Nanobody edits against an OsmC family protein

An arginine on a strand of the target meets an aspartate, a phenylalanine and an isoleucine of the starting nanobody, so that one side chain serves for both charge pairing and packing. The target is a membrane-anchored OsmC family protein from Alphaproteobacteria. All structures and binding effects here come from calculation, not experiment.

Target sequence: MQWRMTAQLSQGGELRLDLAGNGPDAGGATDAWTPVDFLAAAVAGCFVKSCQMVLQALGEAERHIEAHVELDKADAKPNRVGRARIRYMIDGLDADRAARIAKDAKRICTVTNTLNCEFELAI

Starting nanobody: EVQLVESGGGLVQPGGSLTLSCAASGFTSDIKDMAWYRQAPGKKRELVAFIINDGYARYMDSVKGRFTISRDNAKNSVYLQMNSLRAEDTAVYYCAATSSSRTKLSWGQGTLVTVSS

Co-folded model of the target and the binder:
């Protein structure tokens, strides 16, 4: 079982969260969101904001930042998220700098540091 | 190990279209995400688009609406359809893949796309 969420942080700092499925979803009412979808939203939102914080600390310009978060249910009891995969795009950065920003963002992200599951930064 | 081979690059006029292909071989059962990167002359490599195994895809802002990434899992291949090409799209385009068992990207050798009048 898997839960998916996208986050988009605009250059002006506006955060948009969309339930992800078999393709990009438009933002919508949270009535369809399960409790774990809100957890995925917290991970995605914290990650993109942490990327912005890292950029600001380095004196870099604000950028459009996107993340796709995949939470996988653990195979073993108790019922929990066992793994989180984060895919990201930081507009205007080369691949090596984007990877370094993402690594530092993960390090400072309160939500991901609070969760006891495996994390993978992909793409 | 996964091996990636790009093809389909070439010279095209502004406003034109081109389709890039990338075939994966080797330990392809481990492939999860596939992506296209590009490196323009004098610039560092940047992520253009990625696609995961169920078809979910995202694009850098400057190519949204013009480029489409797709994959054929049966052929272990990823494609980049490039429409409305501009001079700034001139670059060497690289195919990349991730696997479930490793944290590093596998890279192809690249294919040159030149957009010029």
């Amino acid at each position: 079982m898997q839960w998916r969420m996208t986050a988009q942080l605009s250059q002006g700092g506006e955060l948009r969260l969309d339930l992800a499925g078999n393709g990009p979803d438009a933002g919508g009412a949270t009535d369809a969101w399960t409790p774990v979808d809100f957890l995925a939203a917290a991970v995605a939102g914290c990650f993109v904001k942490s990327c912005q914080m890292v950029l600001q600390a380095l004196g870099e310009a604000e950028r459009h930042i996107e993340a796709h978060v995949e939470l996988d249910k653990a195979d073993a009891k108790p019922n929990r998220v066992g793994r989180a995969r984060i895919r990201y795009m930081i507009d205007g950065l080369d691949a090596d700098r984007a990877a370094r920003i993402a690594k530092d963002a993960k390090r400072i992200c309160t939500v991901t540091n609070t969760l006891n599951c495996e994390f993978e930064l992909a793409i | 190990e996964v091996q990636l081979v790009e093809s389909g690059g070439g010279l095209v006029q502004p406003g034109g279209s081109l389709t890039l292909s990338c075939a994966a071989s080797g330990f392809t059962s481990d492939i999860k995400d596939m992506a296209w990167y590009r490196q323009a002359p004098g610039k560092k490599r940047e992520l253009v688009a990625f696609i995961i195994n169920d078809g979910y895809a995202r694009y850098m802002d400057s190519v949204k609406g013009r480029f489409t990434i797709s994959r054929d899992n049966a052929k272990n291949s990823v494609y980049l359809q490039m429409n409305s090409l501009r001079a700034e799209d001139t670059a060497v385009y690289y195919c990349a893949a991730t696997s479930s068992s490793r944290t590093k990207l596998s890279w192809g050798q690249g294919t040159l796309v030149t957009v010029s009048s």

That arginine is target R87. Numbering runs sequentially along each chain, not by an antibody scheme, and residues belong to the binder unless marked as the target's. Each design is compared with its parent, the best design so far.

1. N53D, in CDR2, is predicted to strengthen binding. The asparagine has no steady partner, whereas the aspartate forms a salt bridge with target R4, which probably outweighs the nearby negative charge of target E70. Neighboring D54 also gains packing against target R4. This design becomes the parent.

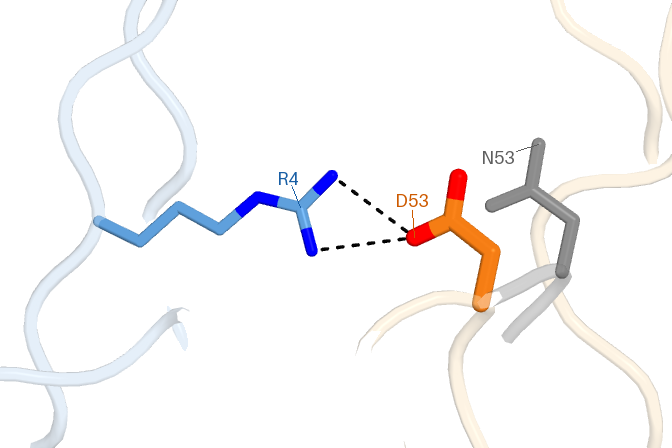
N53D beside target R4, with the old side chain gray, the new one orange and target residues blue. Only one of the repeated predictions is pictured each time, with dashes for its possible hydrogen bonds; the discussion ignores those that don't recur across predictions.

2. R58Y, in CDR2, is predicted to weaken binding greatly. R58 lies against target E66 and forms a salt bridge with it, which a neutral, bulky ring cannot do. The variant has no reliably modelled binding position, and the parent stays.

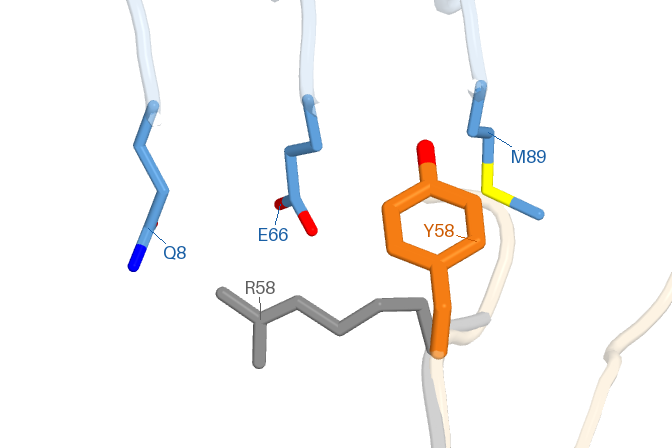
R58Y with target Q8, E66 and M89.

3. D54Y, also in CDR2, is strongly disfavored by the calculation. D54 touches target R4 and G21 and pairs with the arginine's charge. Losing that pairing may be why no convincing complex emerges.

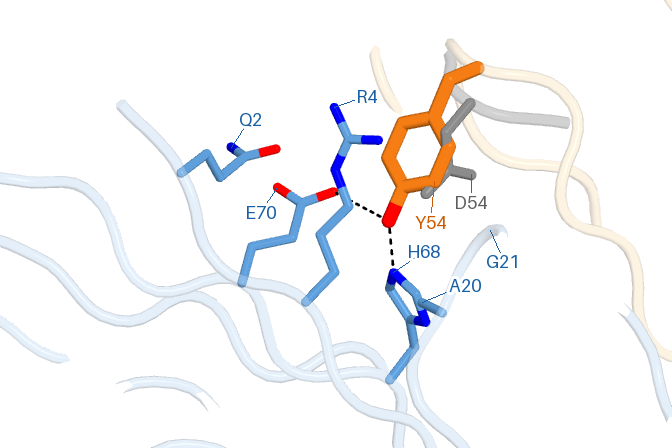
D54Y near target R4, A20 and G21.

4. For K32N, in CDR1, the predicted effect is large and negative. K32 sits near the like charges of target R4 and R87 but forms a salt bridge with target E70. With asparagine the binder's placement is uncertain, suggesting that the bridge is worth more than the repulsion costs.

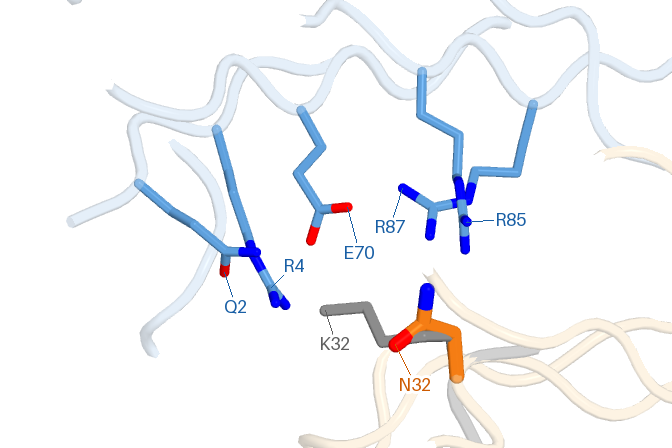
K32N among target R4, E70, R85 and R87.

5. The CDR2 design D54W is predicted to bind far worse and cannot be placed reliably. Tryptophan, like tyrosine, removes the charge facing target R4 while adding bulk, and either change could be responsible. D54 stays.

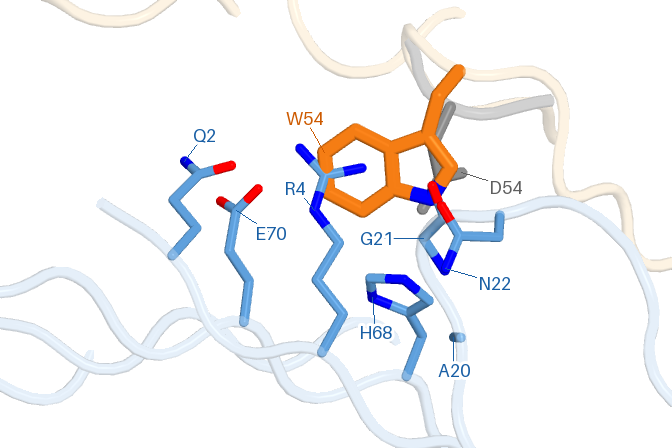
D54W near target R4, G21 and N22.

6. Y56H, in CDR2, has a strongly negative predicted effect. The tyrosine rests on target T6 and H68. Histidine yields no trustworthy complex, so the contacts leave the cause open.

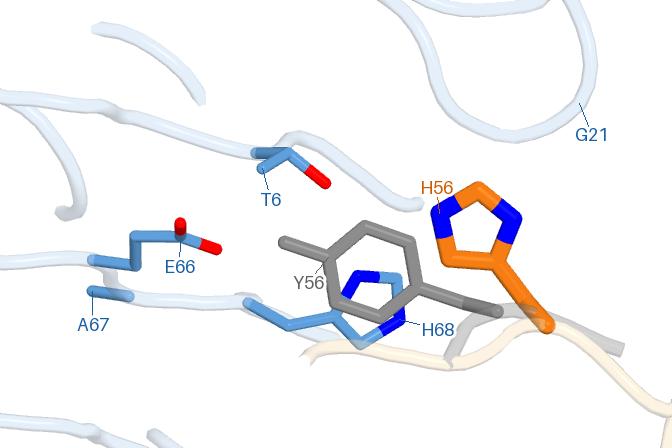
Y56H with target T6, G21 and H68.

7. The calculation strongly disfavors I52D, in CDR2. I52 provides a nonpolar surface against target H68 and R87, and the variant has no dependable binding position. A charge is probably costly in this packed spot, even beside an arginine.

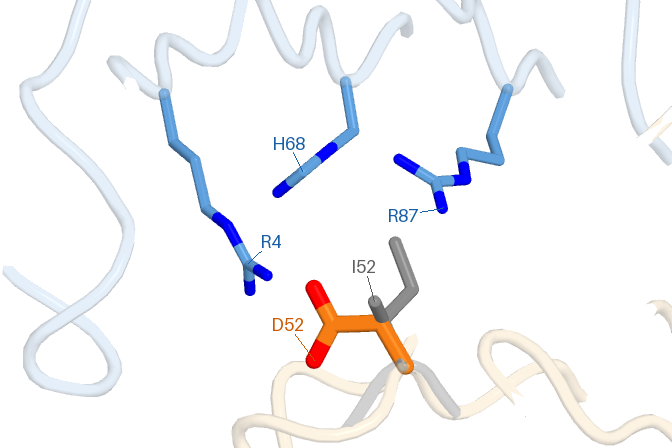
I52D with target R4, H68 and R87.

8. Y56S, in CDR2, is predicted to strengthen binding. Serine gives up the ring's contacts with target T6 and H68 and only grazes target G21. Meanwhile R58 shifts its packing from target E66 to target T6, and framework D61 gains packing and a hydrogen bond with target H64. The benefit may therefore come from adjustments elsewhere. The edit is carried forward.

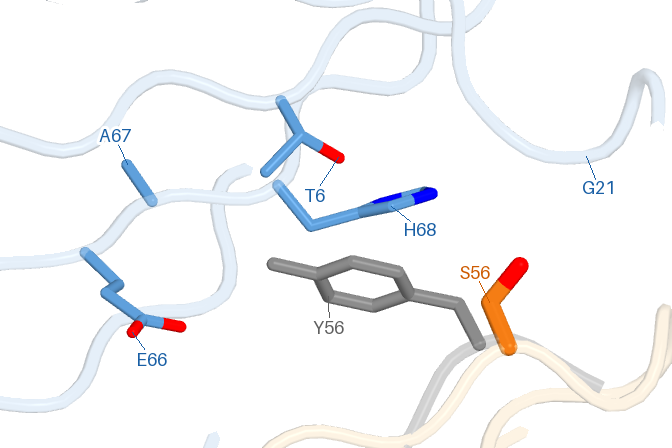
Y56S with target T6, G21 and H68.

9. D53Q, in CDR2, is predicted to weaken binding sharply, leaving the complex poorly defined. Glutamine can form hydrogen bonds but cannot keep the salt bridge to target R4. Both neutral amides tried here rank below aspartate, which points to the charge.

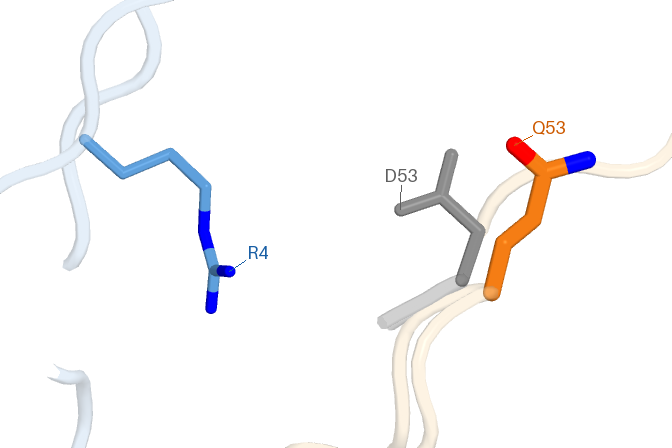
D53Q beside target R4.

10. D33M/D53W, spanning CDR1 and CDR2, is predicted to bind much worse. In the parent, D33 forms salt bridges with target R85 and R87 and touches target I123, while D53 pairs with target R4. Without the two acids no credible complex appears, though the blame cannot be divided between the edits.

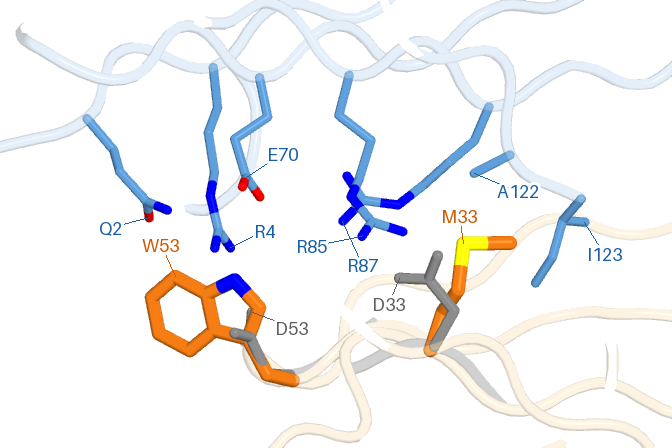
D33M/D53W with target R4, R85, R87 and I123.

11. For S99G, in CDR3, the predicted effect is negative. A backbone hydrogen bond to target R85 dwindles to a marginal contact. T98 also loses its hydrogen bond to that arginine, and T103 its packing against target E120. Glycine's flexibility may loosen the loop, and S99 stays.

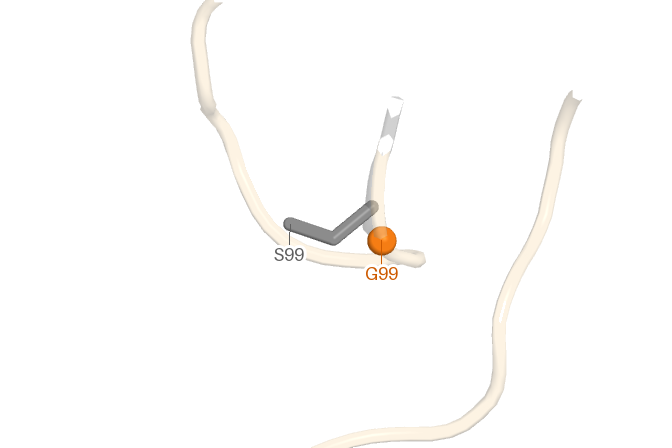
The binder's S99G edit in close-up.

12. S56T/R102H, in CDR2 and CDR3, is favored by the calculation. T56 brushes target H68 as well as target G21, while H102 gives up the arginine's faint contacts with target R85 and E120. Elsewhere, M60 settles against target M89 and D91, and R58 leaves target T6. Neither edit can be credited alone, and both enter the parent.

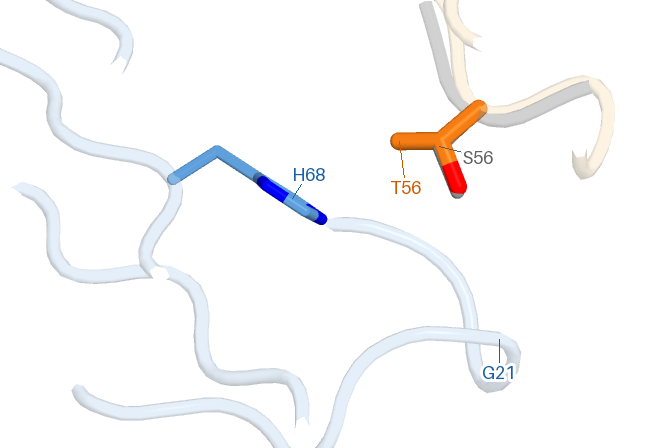
S56T with target G21 and H68.

13. T98W, in CDR3, is predicted to weaken binding greatly. Tryptophan lies against target R85, but the hydrogen bonds to that arginine from T98 and the S99 backbone are gone. Packing seems a poor substitute for these polar contacts.

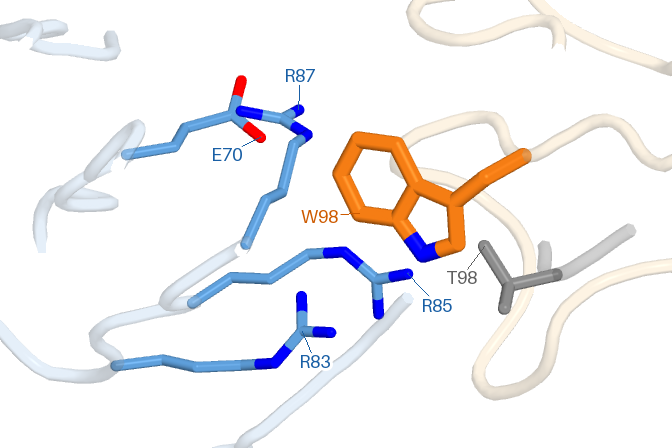
T98W among target E70, R83, R85 and R87.

14. I52L, in CDR2, leaves predicted binding about the same. Leucine keeps the packing against target H68 and R87. F50 and R58 gain contact with target H68, but D33 and F50 lose packing against target R87, and D33 loses its bridge to target R85. These changes may cancel, and the parent keeps I52.

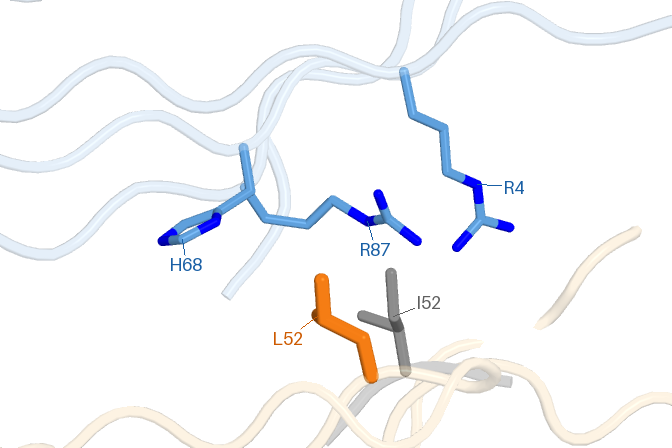
I52L with target R4, H68 and R87.

15. A35W, in CDR1, is heavily disfavored by the calculation. Alanine only just reaches target I123, and the tryptophan variant finds no reliable fit. There is probably too little room for a large ring.

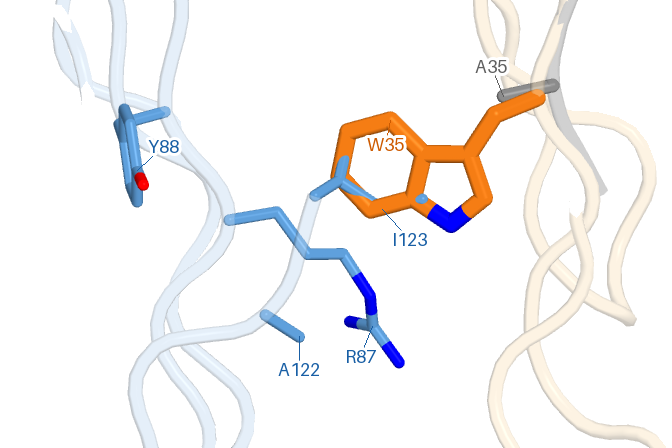
A35W with target R87, Y88, A122 and I123.

16. R58Q/S100M, in CDR2 and CDR3, has a large negative predicted effect. In the parent, R58 hydrogen-bonds to target Q8, touches target P24 and pairs with target E66, while S100 makes a backbone hydrogen bond to target R83. The variant's placement is uncertain, and the effects of the two edits cannot be separated.

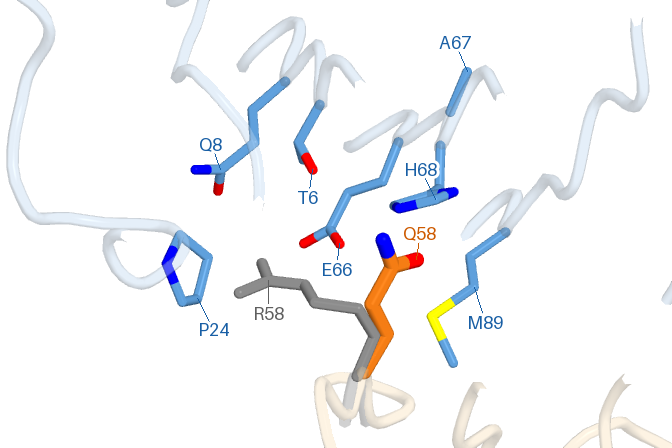
R58Q with target Q8, P24, E66 and H68.

17. The CDR2 design R58S is predicted to bind better. Serine trades the arginine's contacts for hydrogen bonds to target E66 and H68. F50 replaces I52 against target H68, and M60 loses its packing against target M89 and D91. Positive charge thus appears dispensable here, and a short hydroxyl side chain may fit where tyrosine does not. The edit is kept.

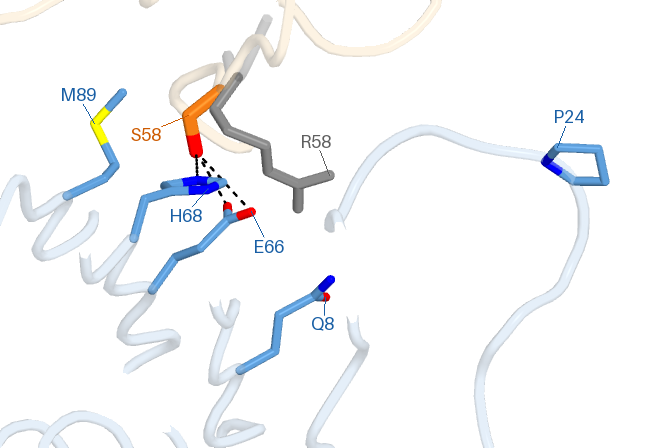
R58S with target Q8, P24, E66 and H68.

18. D33L/T103D, in CDR1 and CDR3, is predicted to bind far worse, with no dependable complex. Leucine cannot keep the salt bridges of D33 to target R85 and R87. T103 lies along target E120, L121 and A122, where an aspartate might be repelled by the glutamate. Either edit could be responsible, and neither is kept.

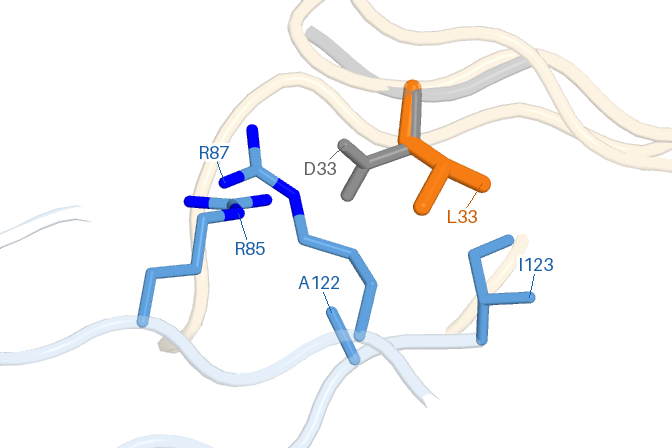
D33L with target R85, R87, A122 and I123.

The best of the series is design 17, which carries N53D/Y56T/R58S/R102H. Its interface is modelled with confidence, and it is predicted to bind far better than the start.

Final sequence: EVQLVESGGGLVQPGGSLTLSCAASGFTSDIKDMAWYRQAPGKKRELVAFIIDDGTASYMDSVKGRFTISRDNAKNSVYLQMNSLRAEDTAVYYCAATSSSHTKLSWGQGTLVTVSS

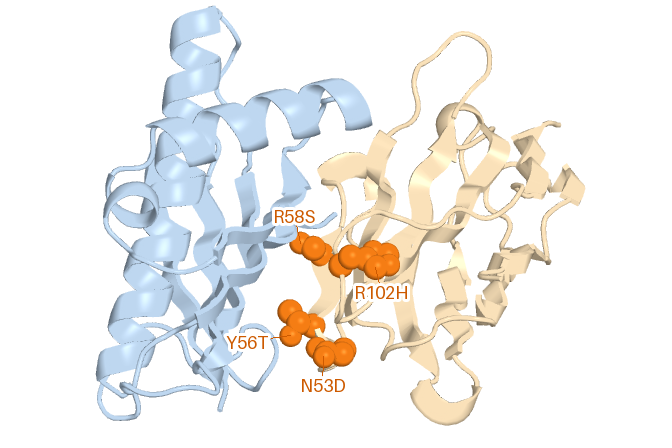
The final complex, with the target pale blue, the binder pale orange and the side chains that differ from the start as orange spheres.

The predictions favor a binder that meets the target's strand arginines with acids: D33 for target R85 and R87, and D53 and D54 for target R4. They also favor K32 opposite target E70, an aliphatic residue at 52, and small hydroxyl side chains at 56 and 58, the latter bonding to target E66 and H68. In CDR3, they favor T98 and S99, which hold target R85 through hydrogen bonds. L47 and F50 cover target M89 and I123, and other framework residues meet the target's H64, D91, D94 and A95, although no edit tests these positions.

The calculations argue against removing the paired charges at 32, 33, 53 and 54, though the evidence at 33 comes only from double edits. They also disfavor aspartate at 52, histidine at 56, glycine at 99, and large aromatic rings at 35, 54, 58 and 98.